The target was a pyridoxamine 5'-phosphate oxidase family protein from Desulfovermiculus.

Target sequence: MQIQDLPLEPRKREPSGEQEKAFLDRIRSFLGEQRTLILATCQDSVPTCNLMSFAPVPDGFSLVLVTPENSRKSKTLHRNGNVSLLVMDKAALAQDLKNGTAVTLNGRARAVVDQERLDLAEVFIRRNPDLEAFARHDQSTLFRIDIHHLVAVTNFQELTELTIQS

Starting minibinder sequence: DRLPRLAGDNTPEALRRQRRIVRRAREGARRHSPPAAAAVDEFIRRRAGEFETAEDFRRGVRLLAAIVGFEFDDD

Here is the predicted structure of the unmutated complex.
Amino acid sequence: MQIQDLPLEPRKREPSGEQEKAFLDRIRSFLGEQRTLILATCQDSVPTCNLMSFAPVPDGFSLVLVTPENSRKSKTLHRNGNVSLLVMDKAALAQDLKNGTAVTLNGRARAVVDQERLDLAEVFIRRNPDLEAFARHDQSTLFRIDIHHLVAVTNFQELTELTIQS
Amino acid sequence: DRLPRLAGDNTPEALRRQRRIVRRAREGARRHSPPAAAAVDEFIRRRAGEFETAEDFRRGVRLLAAIVGFEFDDD
């Protein structure tokens, strides 16, 4: 067994043009199949991770999250909207190296108000019906996260990295 | 305030455990925020009857607590 018979580095892909559109569609489909993600926030150089329910937003490349308005999460996001998100399927959580998918998303969070809040609450509730009262509560804040960069690992060692230009 | 029965195990011990779980979840959520309290009450009303045992129910509440962000001190 020679060392060069083993992959030493993940294969990296940087798609362009039509390949980029197809890749983004696959990621949107993947996100539509997941119910939760890990949200990473940072305040004063201190990172925190939280499990969150989410919903993909139909327009753009964005997600919606819900948190109580007076929570630490809400305070952190208002002071620093820069976030990282980790989304994994069940196979990745089970350490299925052949079939697992994990996606890291980097984006910017902003609180939504008025009609946009009402519309995104319906998007969130459709995906998370057990959290309807939570999402509709007048003391909950909804955040829209616009994604500007992602890295996906699929099919054991296949890595795709993309910067999303506005 | 009547709790729905579990899907399976409703022995007196399971019911006592369910009541403790509900009490602890409500306390943690109320201490946290009004939206968290609303989430717990909705979860209990909509989902408690879908769990076979008090232990499965406790695990469901623990996941809810993690998602919403309230403390759930269960034994």

Every structure and outcome here was computed, and none was measured.

The first trial was Pro35Ala/Glu42Asp, both in the binder's second helix. Pro35 had rested against target Pro68, Phe134, His137 and Gln139. Glu42 had hydrogen-bonded to the backbone of target Glu132 and Ala133, close to Glu132's negative charge. Predicted affinity decreased sharply. Ala35 no longer reached Gln139, Asp42 only touched Ala133, and binder Ser33 and Arg46 also lost contacts. Both side chains were probably too small, though their effects could not be separated.

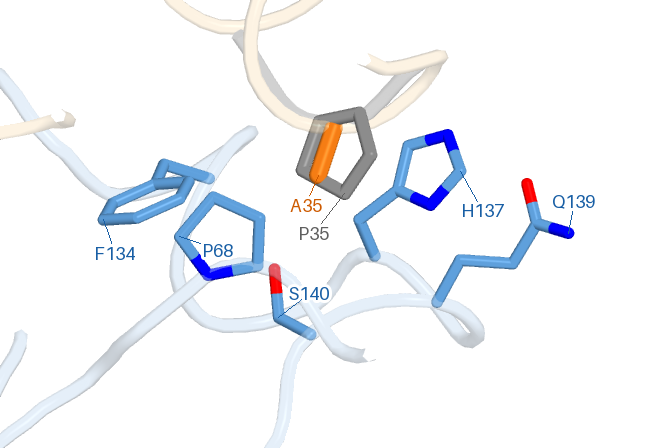
Pro35Ala beside target Pro68, Phe134, His137 and Gln139, with the old side chain gray, the new one orange and target residues blue. In every panel, a dashed line is a polar contact in that particular model; the description keeps to bonds found in a majority of the models.

Glu42Asn/Ile67Val changed the same glutamate and a third-helix isoleucine that had lain against target Leu51 and Ser53. The pair was inferior by the score. Asn42 bonded to the backbone of target Asp130 instead, Val67 kept only Leu51, and binder Arg46 lost its bond to target Pro129. Shorter reach may have outweighed the removal of charge.

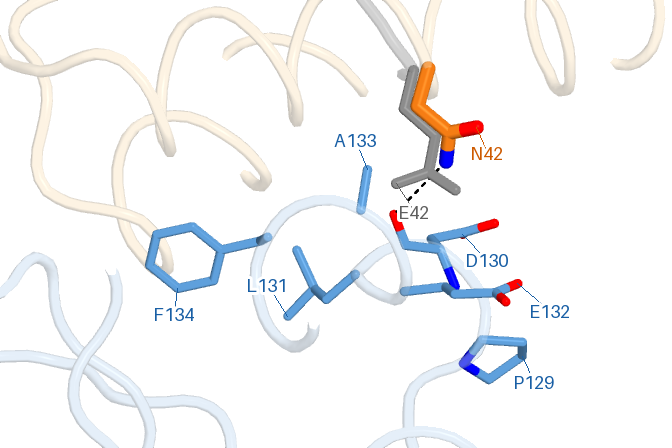
Glu42Asn beside target residues Pro129 to Phe134.

Glu42Asp/Ala66Gly shortened the backbone-bonding glutamate and replaced an alanine that had grazed target Leu51. This was predicted to impair binding. Asp42 again formed no hydrogen bonds to the target, while Gly66 remained at the edge of Leu51. The missing bonds were a likely cause, although glycine can also loosen a helix.

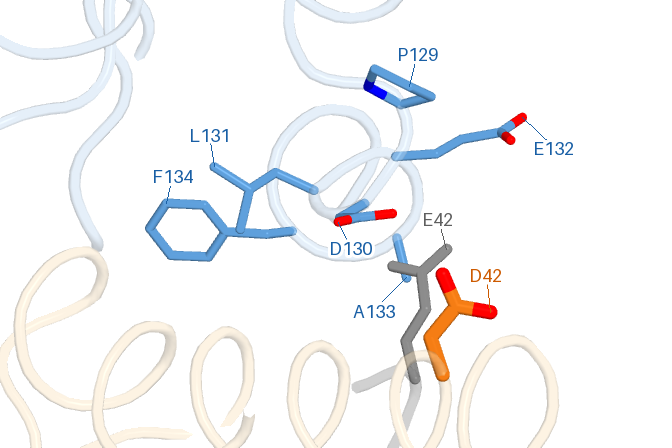
Glu42Asp beside target residues Pro129 to Phe134.

Glu42Gln, tried alone, put an amide in place of the carboxylate next to target Glu132. Predicted affinity increased, and this became the best design so far. Gln42 hydrogen-bonded to the backbone of target Pro129, Asp130 and Ala133, while binder Arg46 gave up Pro129 and formed a salt bridge with Glu132. Glutamine probably suited the site because it kept glutamate's length, shed the repelling charge and could both donate and accept hydrogen bonds.

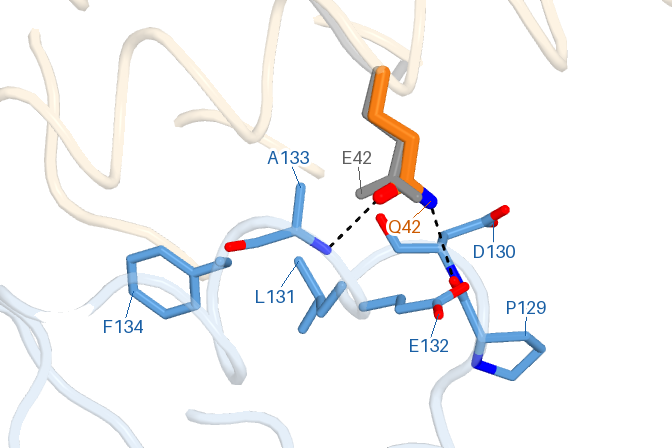
Glu42Gln beside target residues Pro129 to Phe134.

Gln42His/Val68Asn replaced that glutamine and a third-helix valine that had leaned on target Phe134. The variant was far inferior by the score and could not be placed reliably on the target. A rigid ring may have been unable to reproduce the amide's bonds, and polar asparagine was a plausible mismatch for an aromatic neighbor.

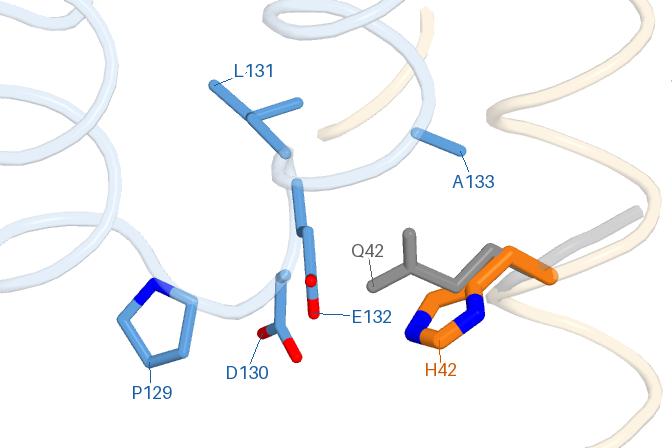
Gln42His, laid onto the earlier design's pose, beside target residues Pro129 to Ala133.

Arg47Phe changed a second-helix arginine that had lain along target Asp130 and formed a salt bridge with it. The swap was predicted to impair binding. Phe47 still touched Asp130 but offered no charge, suggesting that the ion pair mattered more than contact alone.

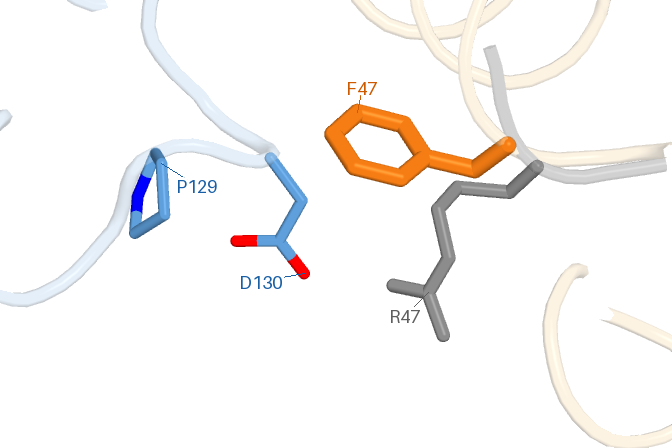
Arg47Phe beside target Pro129 and Asp130.

Leu64Phe enlarged a third-helix residue that had only brushed target Leu131. Predicted affinity decreased. Phe64 made fuller contact with Leu131, but binder Ile67 lost target Ser53, so the ring may have nudged the helix out of position.

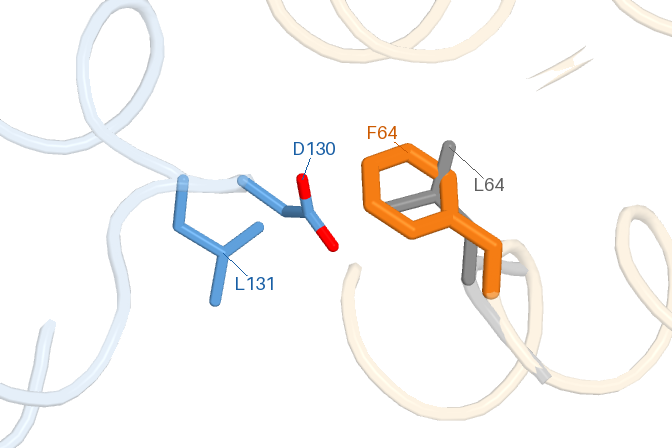
Leu64Phe beside target Asp130 and Leu131.

Arg46Asn/Leu64Tyr replaced the arginine paired with target Glu132 and the same leucine near Leu131. The result was inferior by the score. Tyr64 pressed against Leu131 and bonded to the backbone of Asp130, but binder Gln42 lost its own bond there, and Asn46 had no lasting contact. The new interactions apparently did not repay those lost.

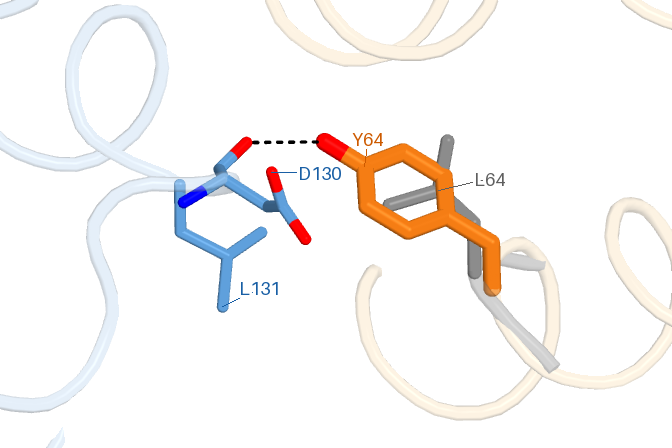
Leu64Tyr beside target Asp130 and Leu131.

Pro34Tyr/Gln42Thr altered a proline that had touched target Gln139 and the glutamine that held the target's backbone. Predicted affinity fell steeply, and no dependable binding arrangement emerged. Threonine was probably too short for glutamine's bonds, while losing proline may have disturbed the start of the second helix.

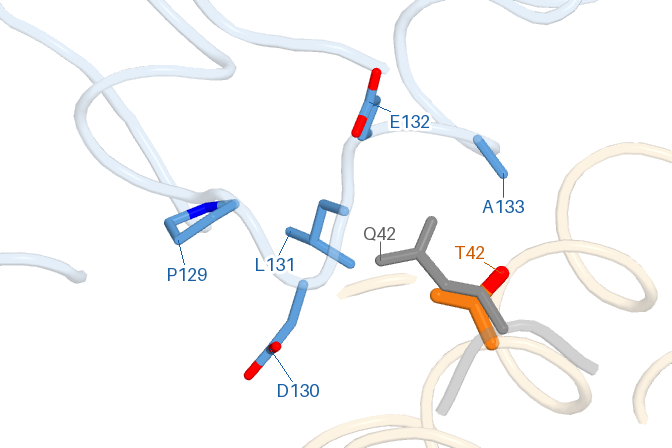
Gln42Thr beside target residues Pro129 to Ala133.

Val68Phe was a single swap of the valine against target Phe134. It was predicted to impair binding severely, and the binder's placement became uncertain. Since phenylalanine is also hydrophobic, the likely problem was a lack of room for its ring.

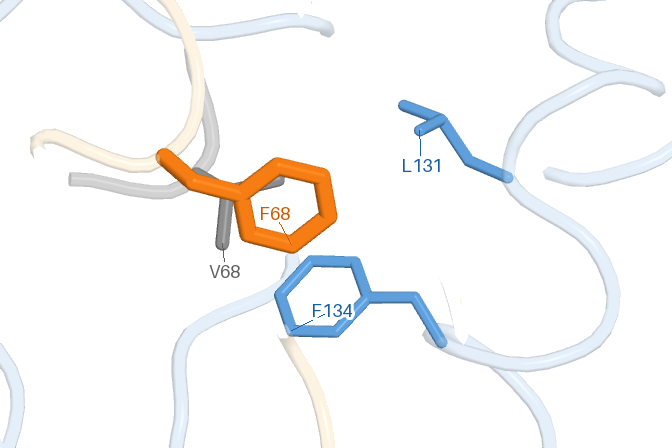
Val68Phe beside target Leu131 and Phe134.

Pro35Leu/Arg46Asn replaced the proline nestled among target Pro68, Phe134, His137 and Gln139, together with the arginine bridging to Glu132. By the score it was far inferior, with no trustworthy model of the complex. Arg46Asn had cost less in its earlier pairing, which hinted that leucine fitted poorly in the proline's niche without isolating that effect.

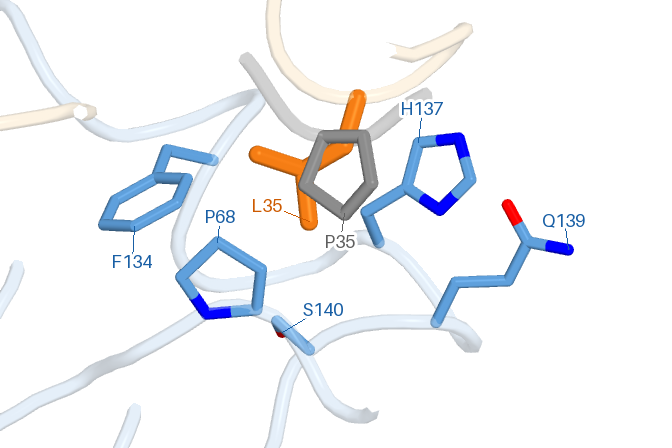
Pro35Leu beside target Pro68, Phe134, His137 and Gln139.

Arg46Phe/Arg47Val changed the arginines paired with target Glu132 and Asp130, respectively. A large decrease in affinity was predicted, and the binder had no well-defined position. Two hydrophobic side chains presumably could not stand in for the salt bridges to this acidic stretch.

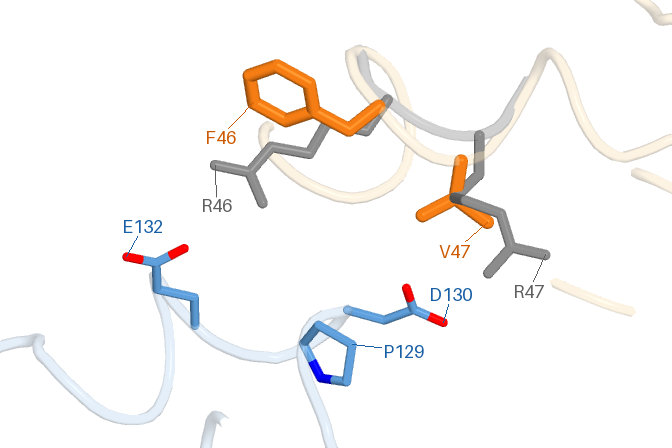
Arg46Phe/Arg47Val beside target Pro129, Asp130 and Glu132.

Gln18Leu/Glu50Gln involved residues in the first and second helices, neither in regular contact with the target. The pair was predicted to improve binding and was carried forward alongside Gln42. Neither new residue engaged the target, so the contacts did not explain the gain.

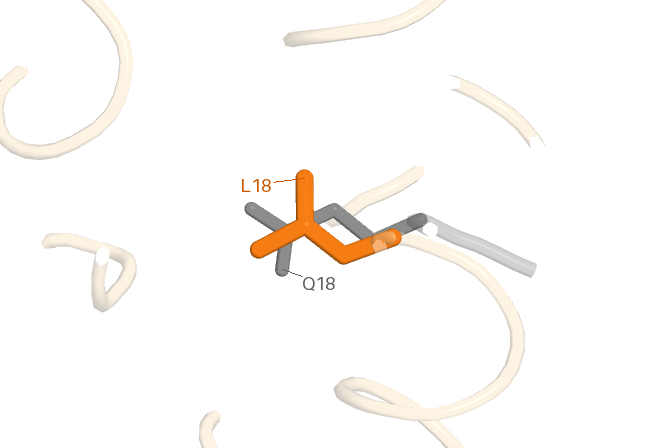
Gln18Leu, with no target residue near enough to be drawn.

Leu63Arg/Ala66Glu introduced charges at third-helix positions that had both skimmed target Leu51. It was superior by the score and became the best design so far. Arg63 lightly touched target Thr36, and Glu66 stayed on the fringe of Leu51. Elsewhere, binder Pro35 gained target Ser140 and binder Phe43 gained Asp130, while Ile67 lost Leu51. The benefit may have come from a small shift in how the binder sat, and neither swap could be credited alone.

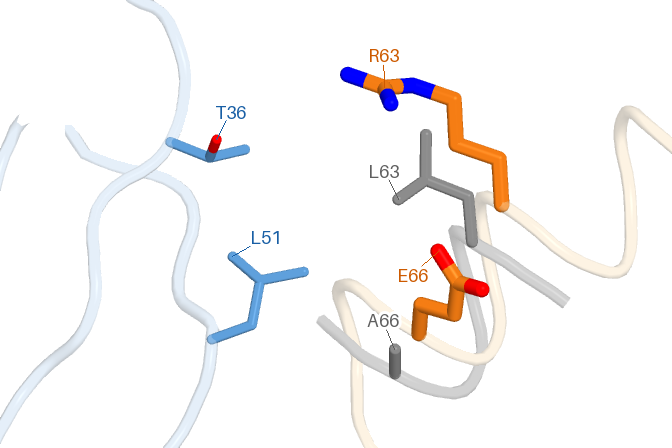
Leu63Arg/Ala66Glu beside target Thr36 and Leu51.

Arg47Met/Glu66Ile replaced the salt-bridge partner of target Asp130 and the new glutamate near Leu51. Predicted affinity decreased greatly. Ile66 settled against Leu51 and Met47 still touched Asp130, but the salt bridge was gone, as was binder Phe43's contact with Asp130. This fitted a need for positive charge at position 47, though Ile66 may also have contributed.

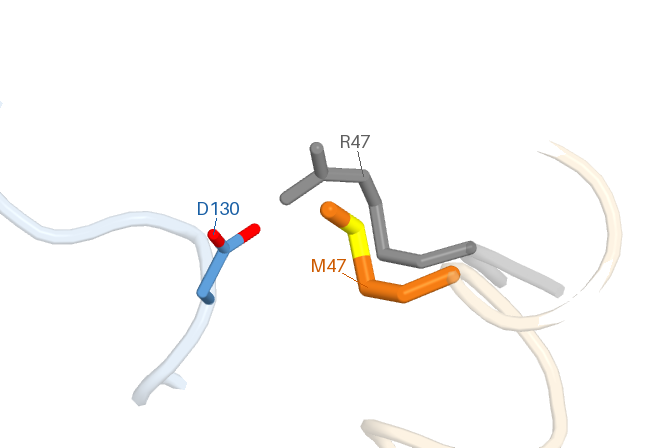
Arg47Met beside target Asp130.

The best design overall carried Gln18Leu/Glu42Gln/Glu50Gln/Leu63Arg/Ala66Glu. It was far superior to the start by the score, and its interface was predicted with confidence.

Final sequence: DRLPRLAGDNTPEALRRLRRIVRRAREGARRHSPPAAAAVDQFIRRRAGQFETAEDFRRGVRRLAEIVGFEFDDD

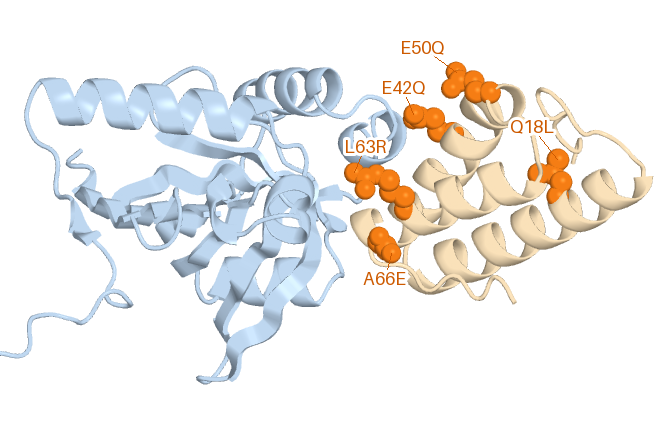
The whole final complex, with the target pale blue, the binder pale orange and the side chains that differ from the start as orange spheres.

Overall, the predictions favored a binder whose second helix met the target's Pro129 to Phe134 stretch with well-matched polar groups. Position 42 did best with glutamine, a long, neutral amide able to reach the backbone. Arginines at 46 and 47 complemented target Glu132 and Asp130. Compact nonpolar residues carried much of the remainder, with binder Pro35 among target Pro68, Phe134, His137, Gln139 and Ser140, Pro34 on Gln139, and Val68 on Phe134. The peripheral positions 63 and 66 accepted charged residues as a pair.

The predictions disfavored an acidic, shorter or ring-bearing residue at 42, loss of either arginine, replacement of either proline, aromatic bulk at 64 or 68, and asparagine at 68, although many of these were seen only in paired swaps. Extra hydrophobic contact with target Leu51 or Leu131 did not pay off when existing interactions were lost along with it.